Scientist: The target is an alpha/beta hydrolase from Actinomycetes: MASVDTLTRPSGAESITLAVRTSGPVTDRPVVLVHGMGGDHQTWRPLARQLRALGRTVITYDQRGHGRSSRSGDYLLDDFRDDLTFVLDDLGVGEVDVVGHSLGAHTVARMAMAAPDRIRRLVLEEIPPMPRGQADLDENIAPSAGGWPERLRGAWSFARYPSPVIRFDHRMPQLVATQFQVIDTGWWDSLNVITSPVLVISGGEQSFLPPRHLRSVCEALPDGHFTAIEAGHSVHRDRPSEYNRRVLDFLES

The starting nanobody, numbered sequentially along its chain, is: EVQLVESGGGLVQPGGSLTLSCAASGFTFRPDLMAWYRQAPGKKRELVAGVLINGGTDYMDSVKGRFTISRDNAKNSVYLQMNSLRAEDTAVYYCAAVVIEEFLTASVYWGQGTLVTVSS

Predicted complex (target, then binder):
């Protein structure tokens, strides 16, 4: 049982329409799944199927610039956050479980920082942090195209499984990645307001995001839990059985 | 503007050979992977063969030993040599290029397709 809606909000001088899907039994404890850069709601199909089988309402949407949702003139990180907040408000949901990947993980983290009382449990898969200072910038921990082995593995993955979402705003990856080049210790300070349990999932040493930095994110959280699954940047895609088991154990505990 | 233009399709008898060519233009960078796909009537498009910028290749099982993919990075061109053709190889063949972007996302560009018919 699924429904698809389009939700429209003002965002600065423009109007943004978001394609939203709700599925599973109607409950008062939904799970929201937020995809990363270049994806869409379909990336979550395996996890969403298992969540519905466990009796959960599942909410997904295409983020701005992706899939069936509006393109934008700019892609500020807080705009992605405000889109998520709008989706939750329009659907009339209060407290939620939320899972985000990459840009989506950063999106849900910013929402949790702004409204921590809305989060029951939070999963952050491969969250890119803001840089803390020049050392982080020199290490190039911001989102990138990855090193040679990860690029080649990624190229094969996309060739073998070309997503039905072949449409996204080609300006967006660079516009978003540039925002991660700005030192922002306030972002790190804000992690401590997220008092609900958080599971931080690292893709391991093969990801462009070093596991030690995701451990640092986890250590800054009041109730952080860390795990690494050696899969690279897209754990839910490339190791779905292990990912889903860990996430479901966390969300159902 | 990125363009991929296929050529070399046509009618061929079973057991025959064809060479498909694809010329790519408009890329700022060389594609990380170039590939050939095919789509037979009533079937989903499927990956036939791919070749990485560093020369690494892979093939679908049914064409291994019969098809050879190669690329010329200087010309941004990819070729598919098809030998020992069978009726089951009849399809529209599409060239594609994959460019990996920030966040390990990808831009995938497609050609218009070229028809290969294997029939007596």
């Amino acid at each position: 049982m699924a429904s698809v809606d389009t939700l429209t909000r003002p965002s600065g001088a423009e109007s943004i329409t978001l394609a939203v899907r709700t599925s599973g039994p109607v409950t008062d404890r939904p799970v929201v799944l937020v995809h990363g850069m270049g994806g869409d709601h379909q990336t979550w199909r395996p996890l969403a199927r298992q969540l519905r089988a466990l009796g959960r309402t599942v909410i997904t949407y295409d983020q701005r610039g992706h899939g069936r949702s509006s393109r934008s003139g700019d892609y500020l990180l807080d705009d992605f956050r405000d889109d998520l907040t709008f989706v939750l408000d329009d659907l009339g949901v209060g407290e939620v479980d939320v899972v985000g990947h990459s840009l989506g993980a950063h999106t849900v983290a910013r929402m949790a920082m702004a409204a921590p009382d809305r989060i029951r449990r939070l999963v952050l898969e491969e969250i890119p942090p803001m840089p803390r200072g020049q050392a982080d910038l020199d290490e190039n921990i911001a989102p990138s195209a990855g090193g040679w082995p990860e690029r080649l593995r990624g190229a094969w993955s996309f060739a073998r499984y070309p997503s039905p979402v072949i449409r996204f705003d080609h300006r967006m990856p660079q516009l978003v990645a540039t925002q991660f080049q700005v030192i922002d210790t306030g972002w790190w300070d804000s992690l401590n307001v997220i008092t609900s349990p958080v599971l931080v999932i690292s893709g391991g040493e093969q990801s462009f995001l070093p596991p030690r930095h995701l451990r640092s994110v986890c250590e800054a959280l009041p109730d952080g839990h860390f795990t690494a699954i050696e899969a690279g940047h897209s754990v839910h895609r490339d190791r779905p059985s292990e990912y889903n088991r860990r996430v479901l154990d966390f969300l159902e505990s | 503007e990125v363009q991929l233009v296929e050529s070399g399709g046509g009618l061929v008898q079973p057991g025959g050979s064809l060479t498909l060519s694809c010329a790519a233009s408009g890329f700022t960078f060389r594609p990380d992977l170039m590939a050939w796909y095919r789509q037979a009537p009533g079937k989903k498009r499927e990956l036939v063969a791919g070749v990485l910028i560093n020369g690494g290749t892979d093939y679908m099982d049914s064409v291994k030993g019969r098809f050879t993919i190669s690329r010329d990075n200087a010309k941004n061109s990819v070729y598919l040599q098809m030998n020992s053709l069978r009726a089951e190889d009849t399809a529209v063949y599409y060239c594609a290029a994959v460019v990996i972007e920030e966040f390990l996302t990808a831009s995938v560009y497609w050609g218009q397709g070229t028809l290969v018919t294997v029939s007596s």

Colleague: Every structure and binding outcome here is computed, and none is measured.

Scientist: The first round is T105M, in the binder's CDR3, where Thr105 rests against target Met37. Is that a favourable change for binding?

Colleague: No, it is predicted to be unfavourable, so the start remains the working design. The variant cannot be placed reliably on the target. Perhaps methionine is too long for this spot.

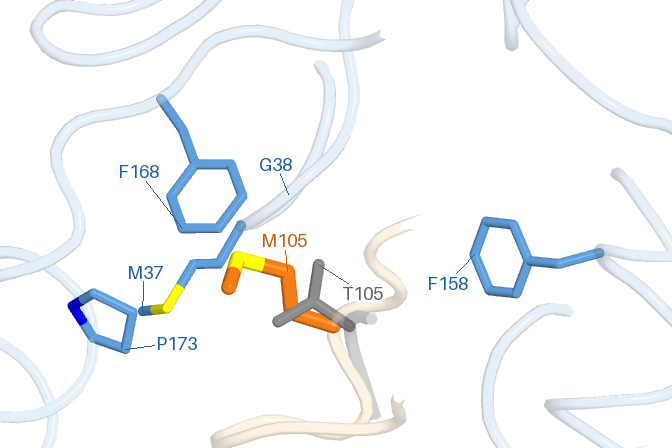
T105M is shown near target Met37, Phe158 and Phe168, with the old side chain gray, the new one orange and target residues blue. Here and below, any dashes link polar atoms that lie close in one sampled model; the text follows the consensus of the predictions, so the two can differ.

Scientist: In CDR2, Gly50 only grazes target Trp156. Does G50R raise, lower or preserve binding?

Colleague: It lowers predicted binding sharply, and no convincing complex emerges. There is probably no room for a long, charged side chain beside that tryptophan.

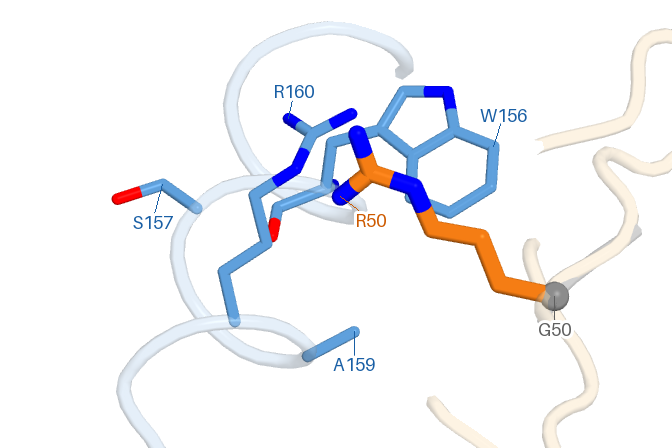
G50R is overlaid on the earlier pose, near target Trp156, Ala159 and Arg160.

Scientist: Glu102 in CDR3 lies against target Pro173 and Ala177. Can E102I be regarded as beneficial?

Colleague: No, it is predicted to be inconsequential and is not kept. Isoleucine retains those contacts and adds target Pro143, Ser144 and Gln174, while binder Tyr37 reaches target Pro162. However, binder Leu104 loses its backbone hydrogen bond to target Ser144, which may cancel the gain.

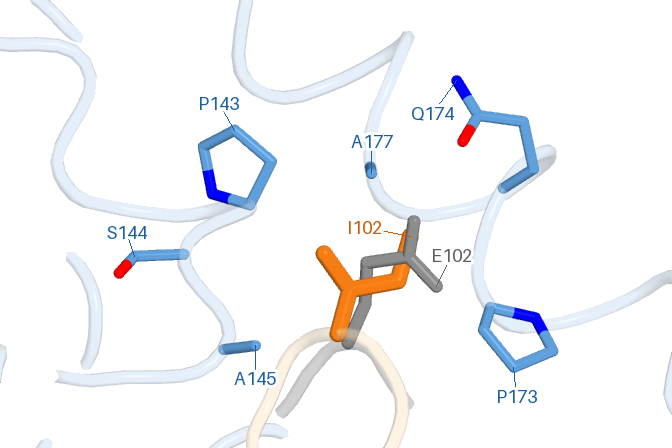
E102I is shown among target Pro143, Ser144, Pro173, Gln174 and Ala177.

Scientist: Is L33W+L52I+S107T favourable? Leu33 in CDR1 touches target Ala155, Trp156 and Ala159, Leu52 in CDR2 meets target Leu152 and Trp156, and Ser107 in CDR3 hydrogen-bonds to target His170.

Colleague: No, the prediction is strongly unfavourable, with no dependable pose. Tryptophan may crowd the target helix, but the three mutations cannot be judged separately.

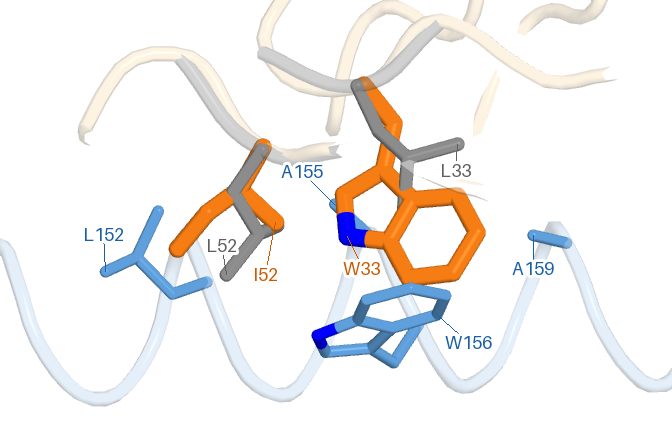
L33W+L52I is overlaid on the earlier pose, beside target Leu152, Ala155, Trp156 and Ala159.

Scientist: What does L52S+G56N+V99R do to binding? Leu52 covers target Leu152 and Trp156, nearby Gly56 brushes that tryptophan, and Val99 in CDR3 makes no consistent contact.

Colleague: It greatly lowers expected binding and leaves the placement uncertain. Lost hydrophobic contact or altered loop shapes could contribute.

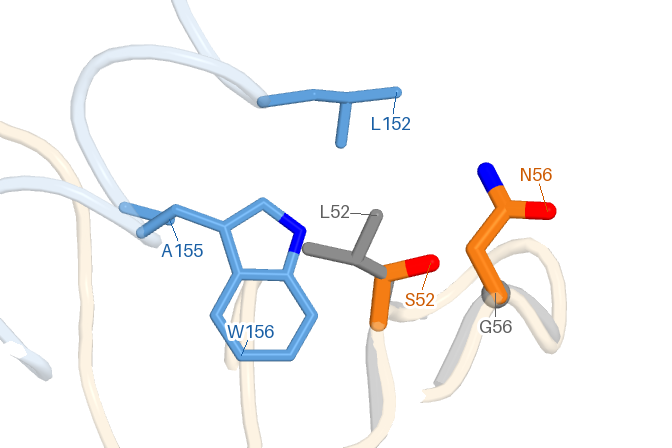
L52S+G56N is overlaid on the earlier pose, near target Leu152, Ala155 and Trp156.

Scientist: Is D32Q+D58I+A106I beneficial? Asp32 in CDR1 forms a salt bridge with target Arg151. Asp58 in CDR2 forms another with target Arg160 and touches Trp156, while Ala106 in CDR3 meets target Phe158.

Colleague: No, it is predicted to be detrimental, and its contacts are unresolved. Removing the acidic partners of both arginines is a plausible cost, though extra bulk at 106 could also matter.

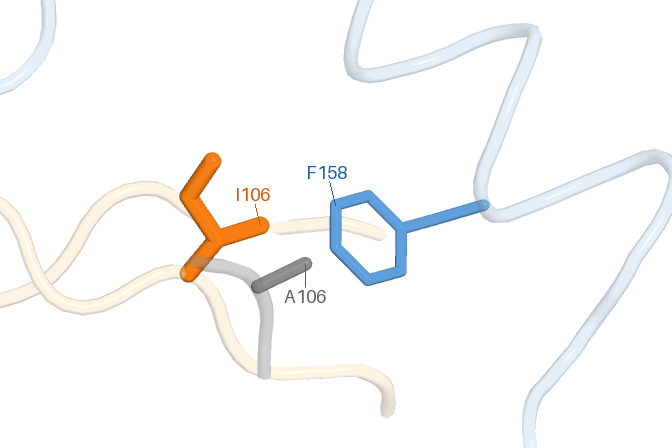
A106I is overlaid on the earlier pose, next to target Phe158.

Scientist: I100Q+E102S+S107I lies wholly in CDR3. Ile100 contacts target Arg151, Gly154, Ala155 and Phe158, Glu102 touches target Pro173 and Ala177, and Ser107 bonds to target His170. Is it favourable?

Colleague: No, it is modelled as unfavourable, without a trustworthy pose. Glutamine puts a polar group on a largely nonpolar patch, and isoleucine lacks serine's hydrogen-bonding hydroxyl. Either might hurt.

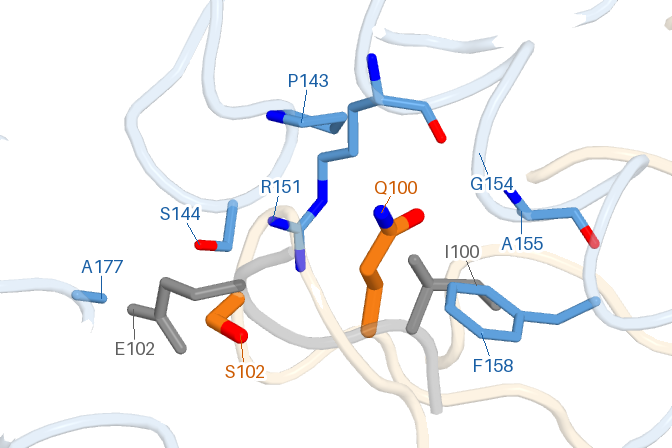
I100Q+E102S is shown with target Arg151, Gly154, Ala155, Phe158 and Ala177.

Scientist: Phe103 in CDR3 sits among target Met37, Pro143, Val176, Ala177 and Phe180, its backbone hydrogen-bonded to that of Ser144. Does F103W raise, lower or preserve binding?

Colleague: It raises predicted binding and joins the working design. Tryptophan keeps the Ser144 bond and most of the packing, trading Ala177 for the target's Leu103, Pro128 and Pro173. It also hydrogen-bonds to the Pro173 backbone. The larger ring and its NH donor probably suit this pocket, even though binder Glu102 loses its packing against Pro173 and Ala177.

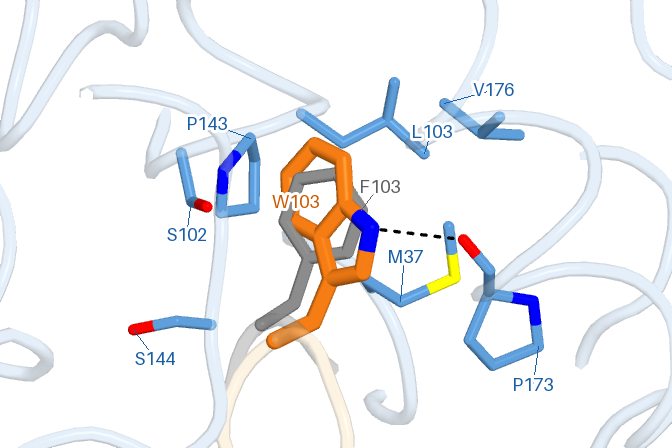
F103W is shown with target Met37, Leu103, Pro143, Ser144 and Pro173.

Scientist: On that background, is L52S alone beneficial? It replaces the leucine lying against target Leu152 and Trp156.

Colleague: No, it is predicted to be severely detrimental, with no reliable docking. With the rest of the binder unchanged, the leucine's hydrophobic cover seems hard to spare.

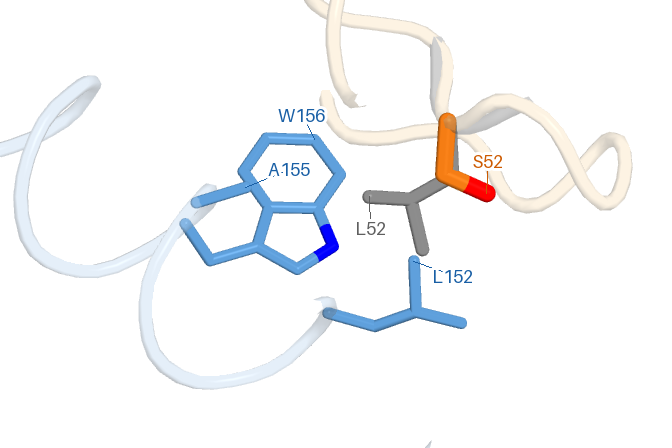
L52S is overlaid on the earlier pose, beside target Leu152, Ala155 and Trp156.

Scientist: Is L52S+N54D+E102L favourable? Besides that same leucine, it replaces Asn54 in CDR2, which skims target Leu152, and Glu102, now only brushing target Pro143 to Ala145, Pro173 and Gln174.

Colleague: Yes, the prediction is strongly favourable, and all three mutations enter the working design. Ser52 touches target Trp156, Asp54 settles against target Leu152, and Leu102 meets target Pro143 and Pro173. Binder Trp103 regains target Ala177 while losing Leu103 and Val176.

Leucine plausibly suits the nonpolar proline rings better than glutamate does. Since L52S alone fares badly, its companions apparently offset or change its effect, but neither can be credited individually.

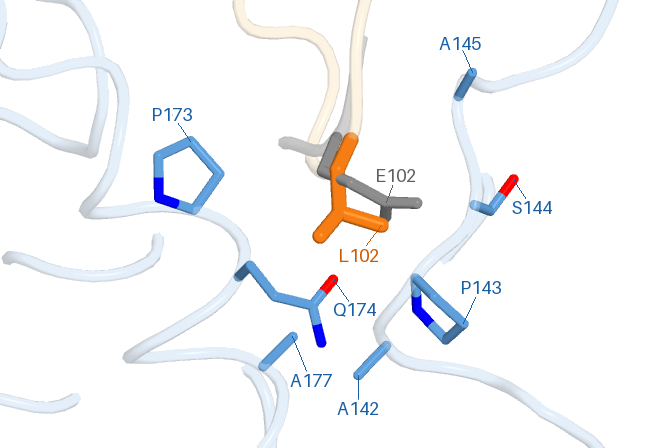
E102L is shown with target Pro143, Ser144, Pro173 and Gln174.

Scientist: How does S52A+I53Y+V108T affect binding? In CDR2, Ser52 touches target Trp156 and Ile53 touches target Trp148. Val108 in CDR3 meets target Val165.

Colleague: It lowers computed binding. Ala52 and Tyr53 keep the same partners, but Thr108 shifts to target Phe158 and binder Trp103 loses target Ala177. Giving up the nonpolar contact between the valines may be part of the cost.

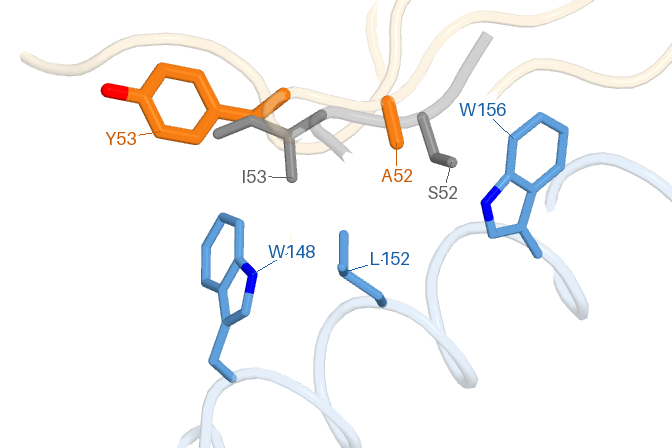
S52A+I53Y is shown beside target Trp148, Leu152 and Trp156.

Scientist: Binder Leu102 lies against target Pro143 and Pro173. Would L102F count as beneficial?

Colleague: No, it is predicted to be highly detrimental. Phenylalanine keeps Pro173 but exchanges Pro143 for Ala177. Binder Trp103 loses target Ala177, and binder Leu104 loses target Ala145, suggesting that the rigid ring disturbs its neighbours' fit.

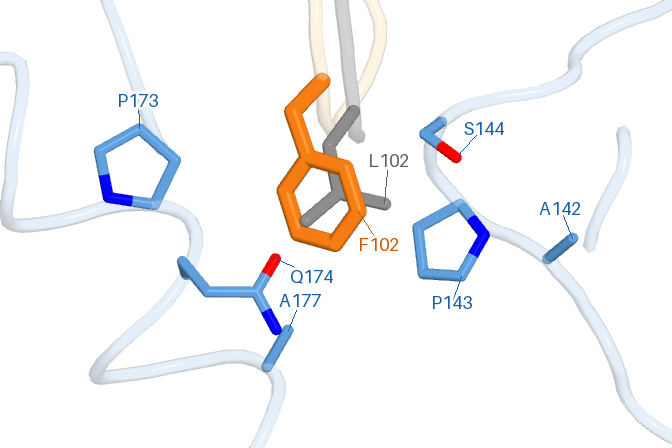
L102F is shown with target Pro143, Pro173 and Ala177.

Scientist: Is S52Y+I53L+D58S a favourable change to CDR2? Ser52 and Asp58 touch target Trp156, Ile53 meets target Trp148, and Asp58 also pairs with target Arg160.

Colleague: No, it is modelled as very unfavourable, and no clear binding arrangement appears. Serine cannot preserve the salt bridge and tyrosine may crowd Trp156, though neither effect is isolated.

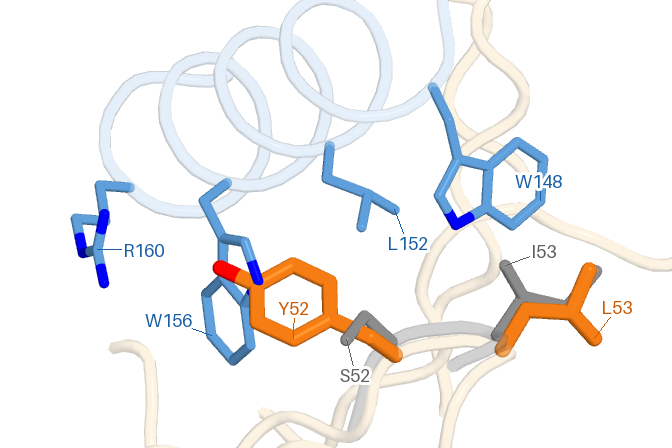
S52Y+I53L is overlaid on the earlier pose, near target Trp148, Leu152, Trp156 and Arg160.

Scientist: Leu33 in CDR1 nestles against target Ala155, Trp156 and Ala159. Does L33Y raise, lower or preserve binding?

Colleague: It lowers predicted binding steeply, leaving no credible pose. The small alanines probably let the helix approach too closely for an aromatic ring to fit, consistent with the round containing L33W.

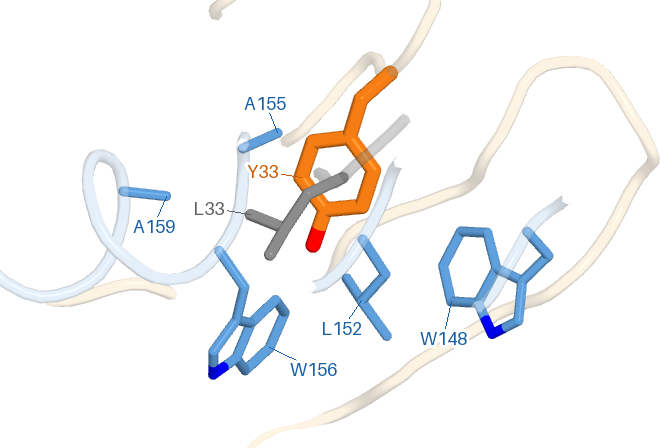
L33Y is shown with target Ala155, Trp156 and Ala159.

Scientist: Can L33V+W103F+L104G be regarded as beneficial? Leu33 sits on that helix, Trp103 fills the pocket around target Met37, Pro173 and Phe180, and Leu104 touches target Ala145, Glu150, Phe208 and His233.

Colleague: No, it is predicted to be very detrimental, and the new contacts cannot be assigned. All three side chains shrink, probably sacrificing packing at both the helix and the pocket, and glycine may loosen CDR3.

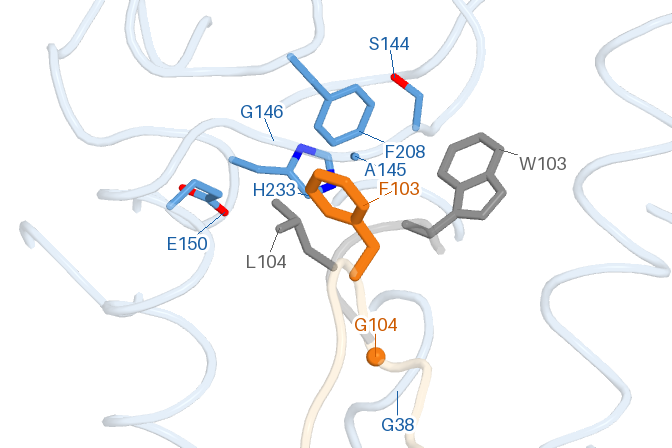
W103F+L104G is shown with target Ser144, Ala145, Glu150, Phe208 and His233.

Scientist: Which design is best overall?

Colleague: The one carrying L52S+N54D+E102L+F103W. It is predicted to bind far better than the start, with moderate confidence in its interface: EVQLVESGGGLVQPGGSLTLSCAASGFTFRPDLMAWYRQAPGKKRELVAGVSIDGGTDYMDSVKGRFTISRDNAKNSVYLQMNSLRAEDTAVYYCAAVVIELWLTASVYWGQGTLVTVSS

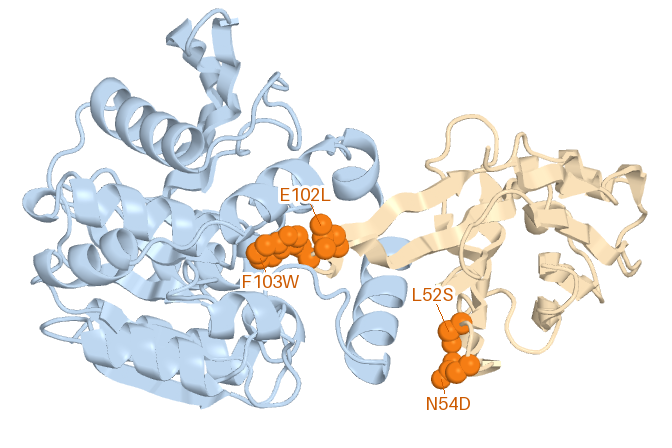
The whole final complex is shown with the target pale blue, the binder pale orange and the side chains that differ from the start as orange spheres.

Scientist: What does this target want from a binder?

Colleague: The predictions favour a hydrophobic stretch in CDR3: Leu102 against target Pro143 and Pro173, Trp103 in the Met37 and Phe180 pocket with its backbone bonded to target Ser144, and Leu104 against target Phe208 and His233.

Along the target helix from Trp148 to Arg160, they favour aliphatic side chains at binder positions 33, 53, 98 and 100. Binder Asp32 and Asp58 pair with target Arg151 and Arg160, and framework Tyr37 hydrogen-bonds to the backbone of target Ala159.

They argue against aromatic rings at binder positions 33 and 102, arginine at 50 and methionine at 105, and less directly against removing the salt bridges. Serine at 52 is favoured only alongside Asp54 and Leu102, so those three are best carried together.